# Mutating a nanobody against a PTS EIIB type-3 domain-containing protein

The target is a PTS EIIB type-3 domain-containing protein from Lacticaseibacillus.

Target sequence: MVQKLILLVCSAGMSTSLLVSRMTDAASDAGVDAQVVAIGSADVNAELATVTPAVIMVAPQVSYLATQLRAKLDVPVAVMDTHDYATLAGPRLLQSALDAIQRASAHA

Starting nanobody, numbered sequentially along the chain: DVQLQASGGGSVQAGGSLRLSCVASQNILSFVYIGWYRQVPGSQRERVALIYQGKAQYAGSVEGRFTISRDNAKNSIYLQMNNLKPEDSAVYYCRALYPRIYWGQGTQVTVSS

Co-folded model of the target and the binder:
């Protein structure tokens, strides 16, 4: 069974390794079979030609990408809450990603 | 931190073969994908072959001539390149995704007519 891919899109030059680690830990703690990866905004279109995420989570600094991505993709796209992103709130951002996945499933 | 070490490049005449290797510093099953890209000077890096969700994907220009494979016990992937053409001359890079994009050092492949 293929893990759910949670794709974080961050601004160029941002380190998100701690956020990825915290979200990964939260997924493990909750028994959620998900893989969290982060890429810079400049890479997002090229990567989407290769991978199919279950959800795209866009950093607030690049929130304009959420509208663009939603316009061309069927994959759920959410903007990370500014406070949760600033505080690296892994469990809250994981739950936000899972909520977006569930909302998309309800509409299908 | 993920390290990818590519090797196996060299010079060969057209019609010849080469085998590239890439050793990863972690279990390659943990990657979302792992594979090979190449770059001719002055051009963008282009995808050559990769393994995504356990399946090999190839650029159309190499399909039927190149084969990507993996050896999970050695944390390695390989690119067998057969029937090489001068247009295959490039620096070849190993690339993987997890938790972010990682590139290996390039290995030069030169195919002479």
């Amino acid at each position: 069974m293929v893990q759910k891919l949670i794709l974080l899109v961050c601004s160029a030059g941002m380190s998100t390794s701690l956020l990825v680690s915290r979200m990964t830990d939260a997924a493990s703690d909750a028994g959620v079979d998900a893989q969290v990866v982060a890429i810079g905004s400049a890479d997002v279109n090229a990567e989407l030609a290769t991978v199919t995420p279950a959800v795209i989570m866009v950093a607030p600094q690049v929130s304009y990408l959420a509208t663009q991505l939603r316009a061309k993709l069927d994959v759920p796209v959410a903007v990370m809450d500014t406070h949760d992103y600033a505080t690296l709130a892994g469990p809250r951002l994981l739950q936000s990603a899972l909520d977006a996945i569930q909302r998309a499933s309800a509409h299908a | 931190d993920v390290q990818l070490q590519a090797s196996g490049g060299g010079s060969v005449q057209a019609g010849g073969s080469l085998r590239l290797s890439c050793v990863a510093s972690q279990n390659i099953l943990s990657f979302v994908y792992i594979g090979w890209y190449r770059q001719v000077p002055g051009s963008q890096r282009e995808r050559v072959a990769l393994i995504y969700q356990g399946k090999a994907q190839y650029a159309g220009s190499v399909e039927g001539r190149f084969t990507i494979s993996r050896d999970n016990a050695k944390n390695s992937i390989y690119l067998q390149m057969n029937n090489l053409k001068p247009e295959d001359s490039a620096v070849y890079y190993c690339r993987a995704l997890y938790p972010r994009i990682y590139w290996g050092q390039g290995t030069q492949v030169t195919v002479s007519s």

None of these binders has been made or assayed, so all structures and outcomes are predictions.

## Candidate 1: Y52→N

Y52→N, in the binder's CDR2, ranks worse than the starting sequence, which remains the parent. A small amide replaces an aromatic ring, but neither version docks reliably enough for contacts to explain the result.

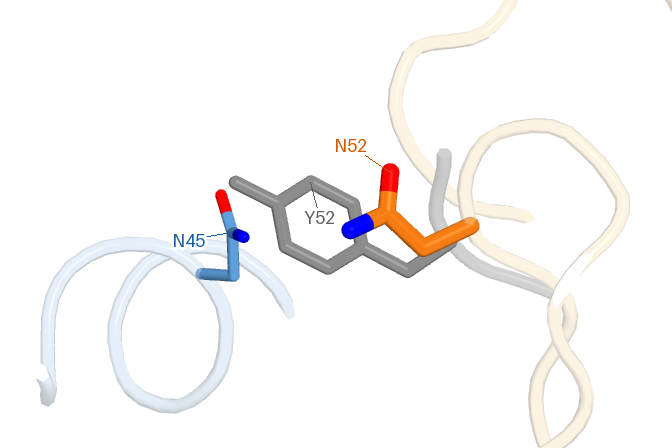
Y52→N near target N45, with the old binder laid onto the new pose, the old side chain gray, the new one orange and the target residue blue. These views use one predicted model apiece and draw its polar contacts as dashes; the description keeps to bonds found in a majority of the models.

## Candidate 2: S30→Y

S30→Y, in CDR1, is predicted to be tolerated, with no gain. The binder's placement stays uncertain despite the much larger side chain, and the parent sequence keeps its serine.

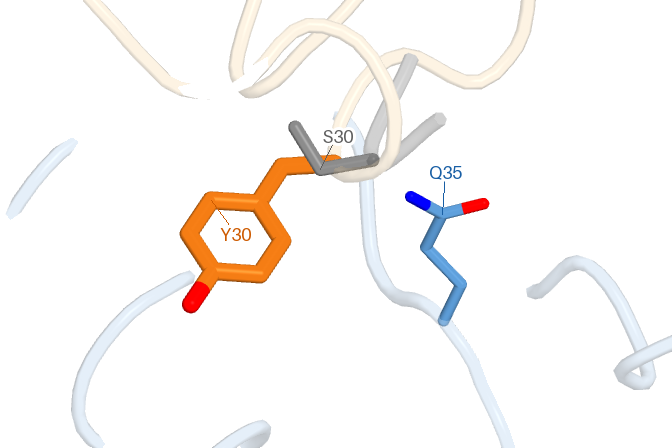
S30→Y beside target Q35.

## Candidate 3: Q53→K

With Q53→K in CDR2, the nanobody is predicted to bind worse. Lysine adds a positive charge, but without a dependable pose there is no telling what that charge meets. Glutamine stays.

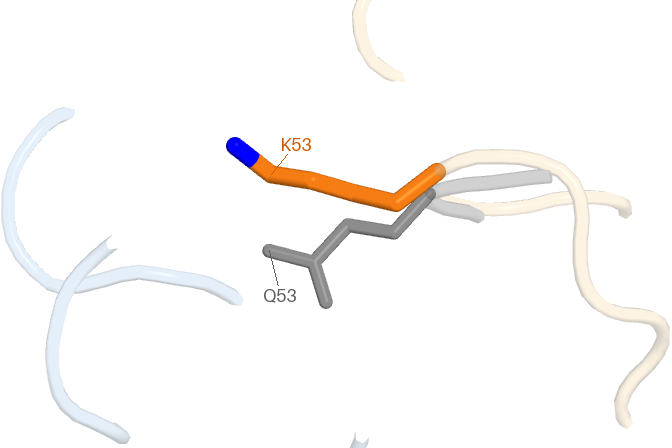
Q53→K, with the old binder laid onto the new pose and no target residue close enough to draw.

## Candidate 4: R95→N/L97→Y

The CDR3 pair R95→N/L97→Y ranks worse and is dropped. One mutation removes a charge and the other adds a ring. The binding mode is still unresolved, and neither can be blamed separately.

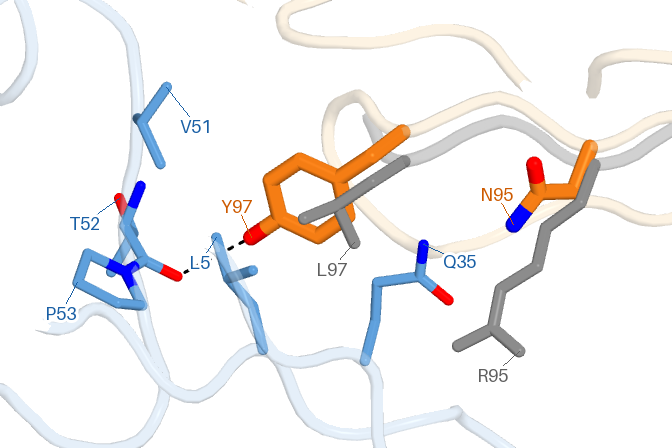
R95→N/L97→Y near target L5, Q35, V51, T52 and P53, with the old binder laid onto the new pose.

## Candidate 5: Y52→L

Y52→L is predicted to be damaging, again with no reliable pose. Both a polar and an aliphatic replacement have now fallen short, suggesting that this CDR2 position prefers its tyrosine, which is retained.

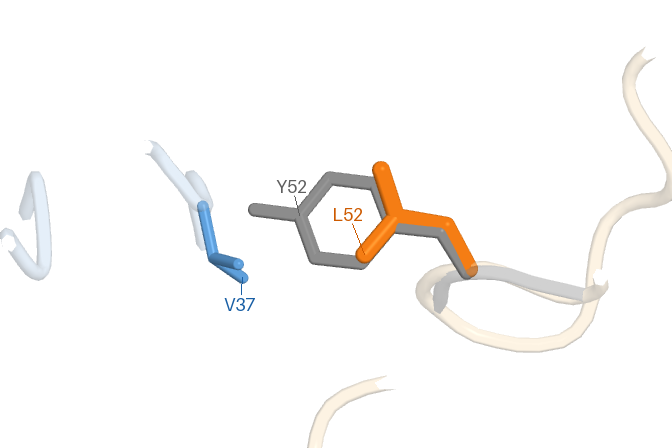
Y52→L near target V37, with the old binder laid onto the new pose.

## Candidate 6: R95→K

R95→K, in CDR3, is predicted to bind far better and becomes the parent sequence. The previously uncertain complex now has a well-defined pose, in which binder K95 forms a salt bridge with E47 on a target helix.

Arginine is also positive, so charge alone cannot explain the gain. Lysine's shorter side chain and compact amino group may fit beside this glutamate more easily than a broad guanidinium group does.

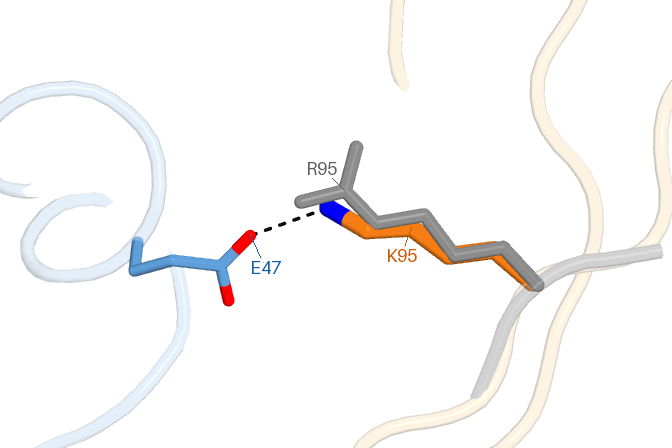
R95→K beside target E47.

## Candidate 7: P99→W/I101→Y

P99→W/I101→Y puts two aromatic residues into CDR3 and ranks worse. Binder W99 keeps proline's backbone hydrogen bond with target A38 and adds packing against T16, S17 and V20. Binder Y101, like isoleucine, lies against target I39, D43 and E47, and adds a hydrogen bond to E47.

Elsewhere, however, binder K95 loses its salt bridge and binder Y98 loses contact with target Q35. The rings may shift the loop at a cost that outweighs their new contacts. Neither is kept.

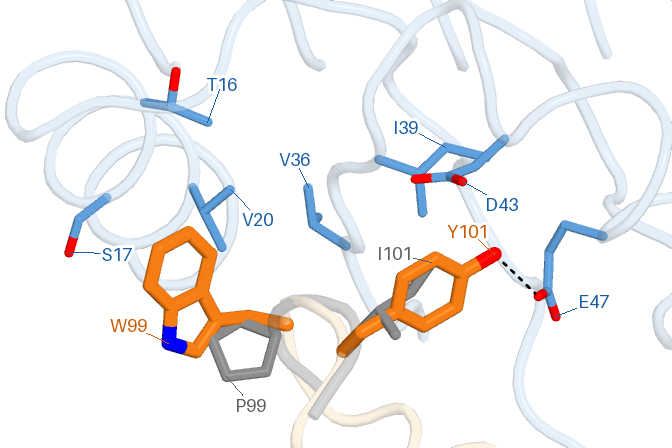
P99→W/I101→Y among target T16, S17, V20, V36, I39, D43 and E47.

## Candidate 8: P99→T

P99→T is predicted to be advantageous and joins the parent sequence. This CDR3 residue still pairs its backbone with that of A38 on a target strand, and now also rests against target V20. Threonine's small branched side chain, or its less restricted backbone, may suit the spot.

Binder Y98 again leaves target Q35, so that contact appears expendable. This time the K95 salt bridge survives.

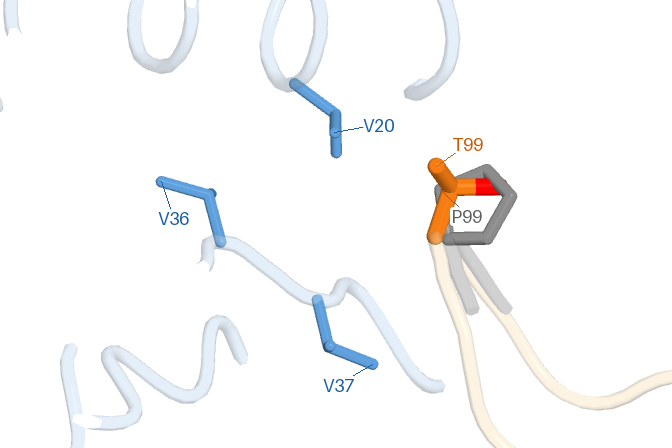
P99→T with target V20, V36 and V37.

## Candidate 9: Y33→D

Y33→D, in CDR1, ranks far worse and is discarded. The parent's tyrosine hydrogen-bonds to target E47 and lies against T50 and V51, whereas the aspartate variant has no reliable pose. Aspartate is probably too short to replace that packing, and it brings a negative charge toward the target's glutamate.

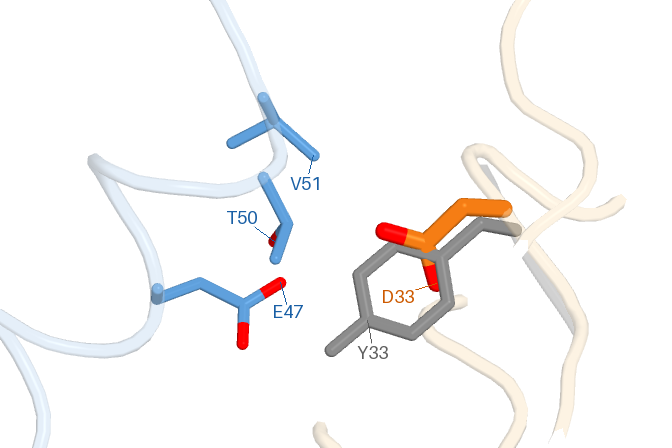
Y33→D with target E47, T50 and V51.

## Candidate 10: S30→Q

S30→Q ranks about the same, so serine stays. Both residues hydrogen-bond to target Q35 through the binder's CDR1 backbone. Such a bond asks little of the side chain, which may explain the indifference.

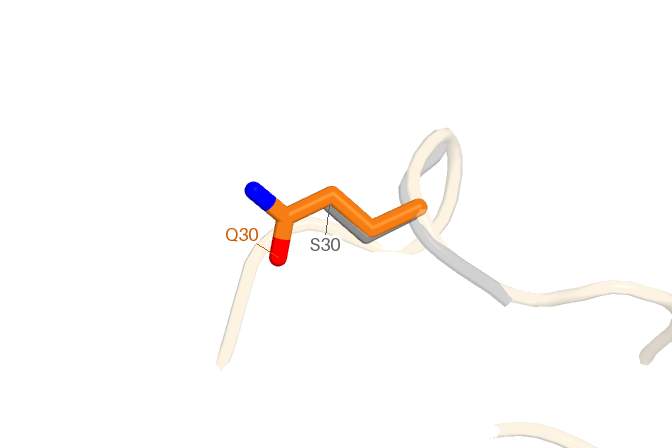
S30→Q, with no target residue close enough to draw.

## Candidate 11: Y33→E/I101→F

Combining CDR1 and CDR3 mutations, Y33→E/I101→F is predicted to bind far worse. In the parent sequence both positions touch target E47, with binder I101 also fitting against target I39 and D43. The variant no longer docks convincingly and is set aside. The new charge, the bulkier ring or their combination could be responsible.

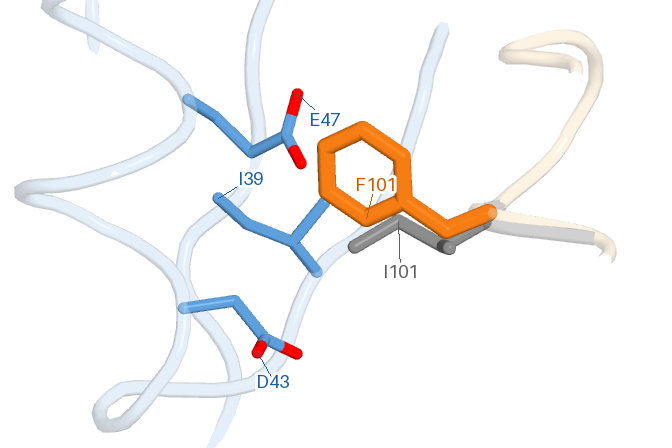
I101→F near target I39, D43 and E47, with the variant laid onto the parent's pose.

## Candidate 12: I101→V

I101→V, in CDR3, is predicted to be damaging. Isoleucine spans target I39, D43 and E47, while valine, one carbon smaller, reaches only E47. That lost packing is the likely cost of an otherwise conservative mutation, and I101 remains.

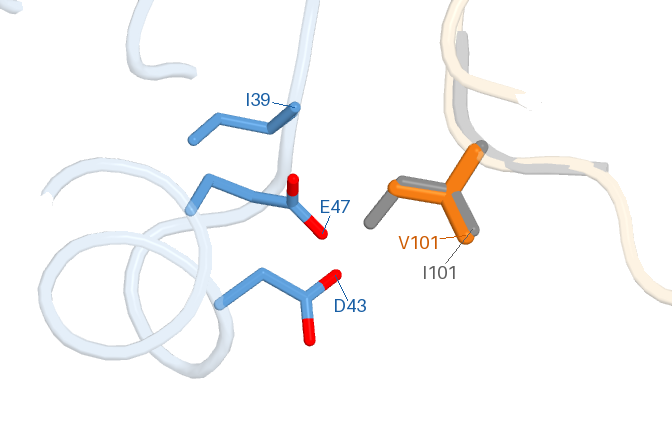
I101→V with target I39, D43 and E47.

## Candidate 13: Y33→F

With Y33→F, the nanobody ranks far worse, and the parent sequence is unchanged. The ring still covers target T50 and V51, but removing the hydroxyl removes the hydrogen bond to target E47. This clean comparison suggests that binder position 33 needs a polar contact as well as packing.

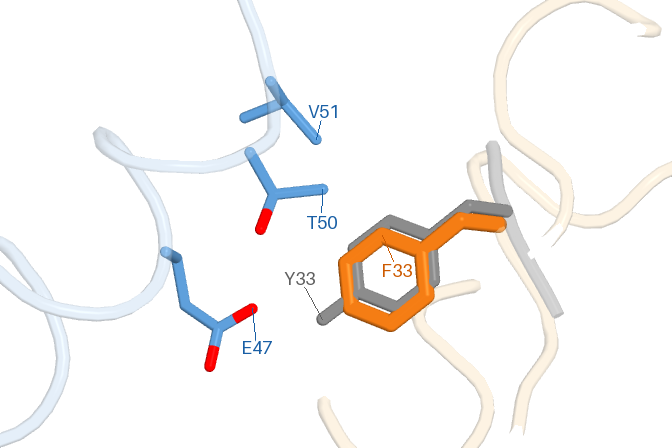
Y33→F beside target E47, T50 and V51.

## Candidate 14: K95→R/R100→F

K95→R/R100→F, in CDR3, is predicted to bind worse and is not adopted. Arginine at 95 preserves the salt bridge to target E47. Binder R100 only grazes target V37 and A38, whereas F100 settles against T16, S17 and A38. Binder Y33 and Q53 also gain packing against target E47 and V2, respectively.

These richer contacts do not explain the decline. It agrees with the earlier preference for lysine at 95, but F100 may contribute too.

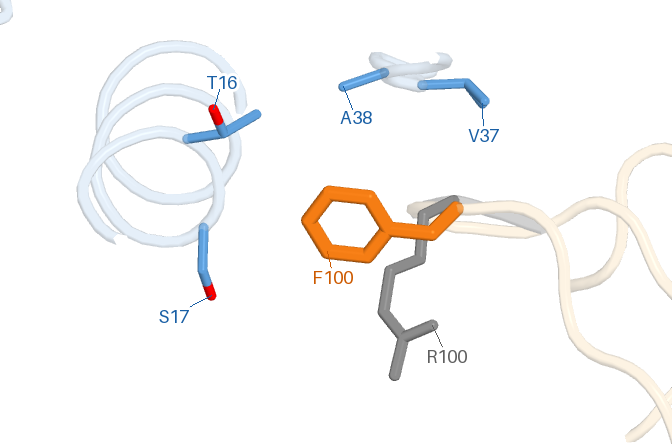
R100→F with target T16, S17, V37 and A38.

## Candidate 15: Y33→E/R100→S

Y33→E/R100→S ranks better, and both mutations enter the parent sequence. In CDR1, E33 trades tyrosine's hydrogen bond to target E47 for one to T50, while still touching V51. In CDR3, S100 makes as little contact with target V37 and A38 as arginine does. The binder's framework residue R47 gains a hydrogen bond to the backbone of target A46, and binder L97 gains packing against target V51.

These gains may offset the repulsion between binder E33 and nearby target E47. Glutamate reaches farther than aspartate and, unlike phenylalanine, has a hydrogen-bonding side chain. Still, Y33→E ranks far worse when paired with I101→F, and neither of the present mutations is tried alone, so the credit belongs to the pair.

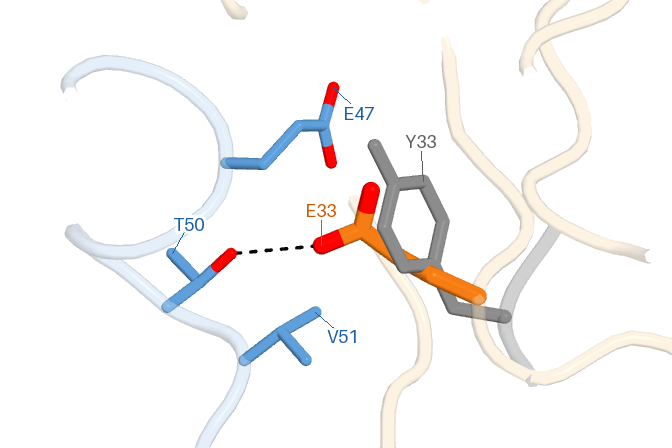
Y33→E with target E47, T50 and V51.

## Candidate 16: Y52→L/K95→F

Y52→L/K95→F is predicted to be severely damaging and is rejected. In the parent's CDR2, Y52 lies against target T50 and V51 and hydrogen-bonds to the backbone of target T52, while K95 in CDR3 supplies the salt bridge. Neither hydrophobic replacement can make those polar interactions, which may be why the pose becomes uncertain.

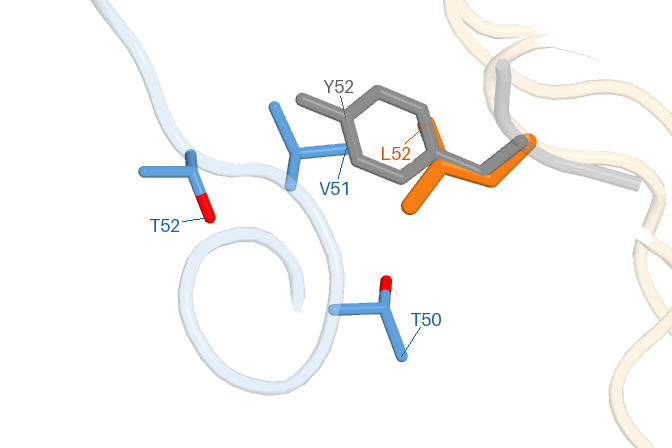
Y52→L near target T50, V51 and T52, with the variant laid onto the parent's pose.

## Candidate 17: L97→I/I101→V

The CDR3 mutations L97→I/I101→V rank far worse, leaving the parent sequence in place. Binder L97 normally sits against target V37 and V51, and I101 against I39, D43 and E47, but the variant cannot be placed with confidence. Valine alone carries a smaller penalty in an earlier parent, so moving the branch point at 97 may disturb the fit further.

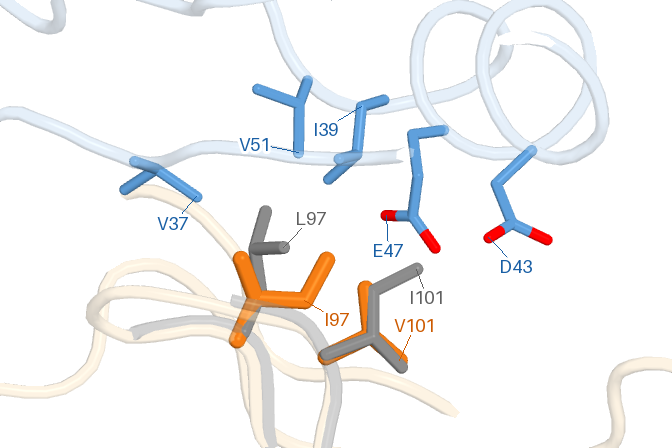
L97→I/I101→V near target V37, I39, D43, E47 and V51, with the variant laid onto the parent's pose.

## What the predictions favor

The best design is candidate 15, which carries Y33→E/R95→K/P99→T/R100→S. It has a confidently modelled interface and is predicted to bind far better than the starting nanobody.

Final sequence: DVQLQASGGGSVQAGGSLRLSCVASQNILSFVEIGWYRQVPGSQRERVALIYQGKAQYAGSVEGRFTISRDNAKNSIYLQMNNLKPEDSAVYYCKALYTSIYWGQGTQVTVSS

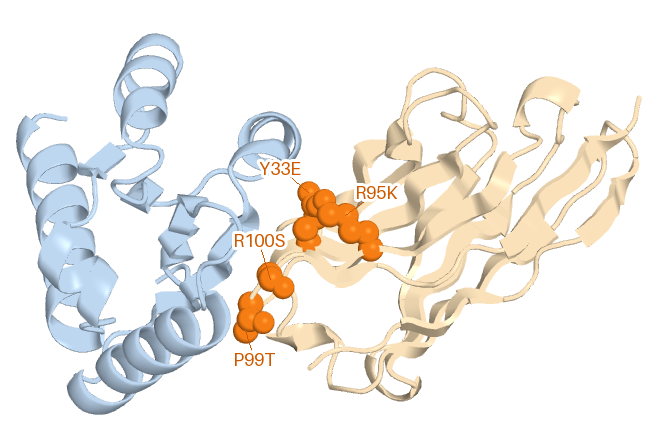
The whole final complex, with the target pale blue, the binder pale orange and the side chains that differ from the start as orange spheres.

In CDR3, the predictions favor lysine at 95, paired with target E47, and closely fitted side chains around it. These are leucine at 97 against target V37 and V51, isoleucine at 101 across target I39, D43 and E47, and threonine at 99, which touches target V20 while its backbone bonds to A38.

Around target T50 and V51, they favor side chains that both pack and hydrogen-bond: tyrosine at binder position 52, and either tyrosine or, alongside S100, glutamate at 33. Binder R47 and L50 also contact target T50, and binder V32 meets target L5 and Q35, though these positions are never varied. Binder position 30 contributes through its backbone and tolerates both replacements tried.

The predictions argue against aspartate or phenylalanine at 33, shortening I101, or giving up Y52 or K95. Every combination that adds aromatic bulk to CDR3 also ranks worse, even when it adds contacts. They favor preserving the salt bridge and the packing around it over simply touching more of the target.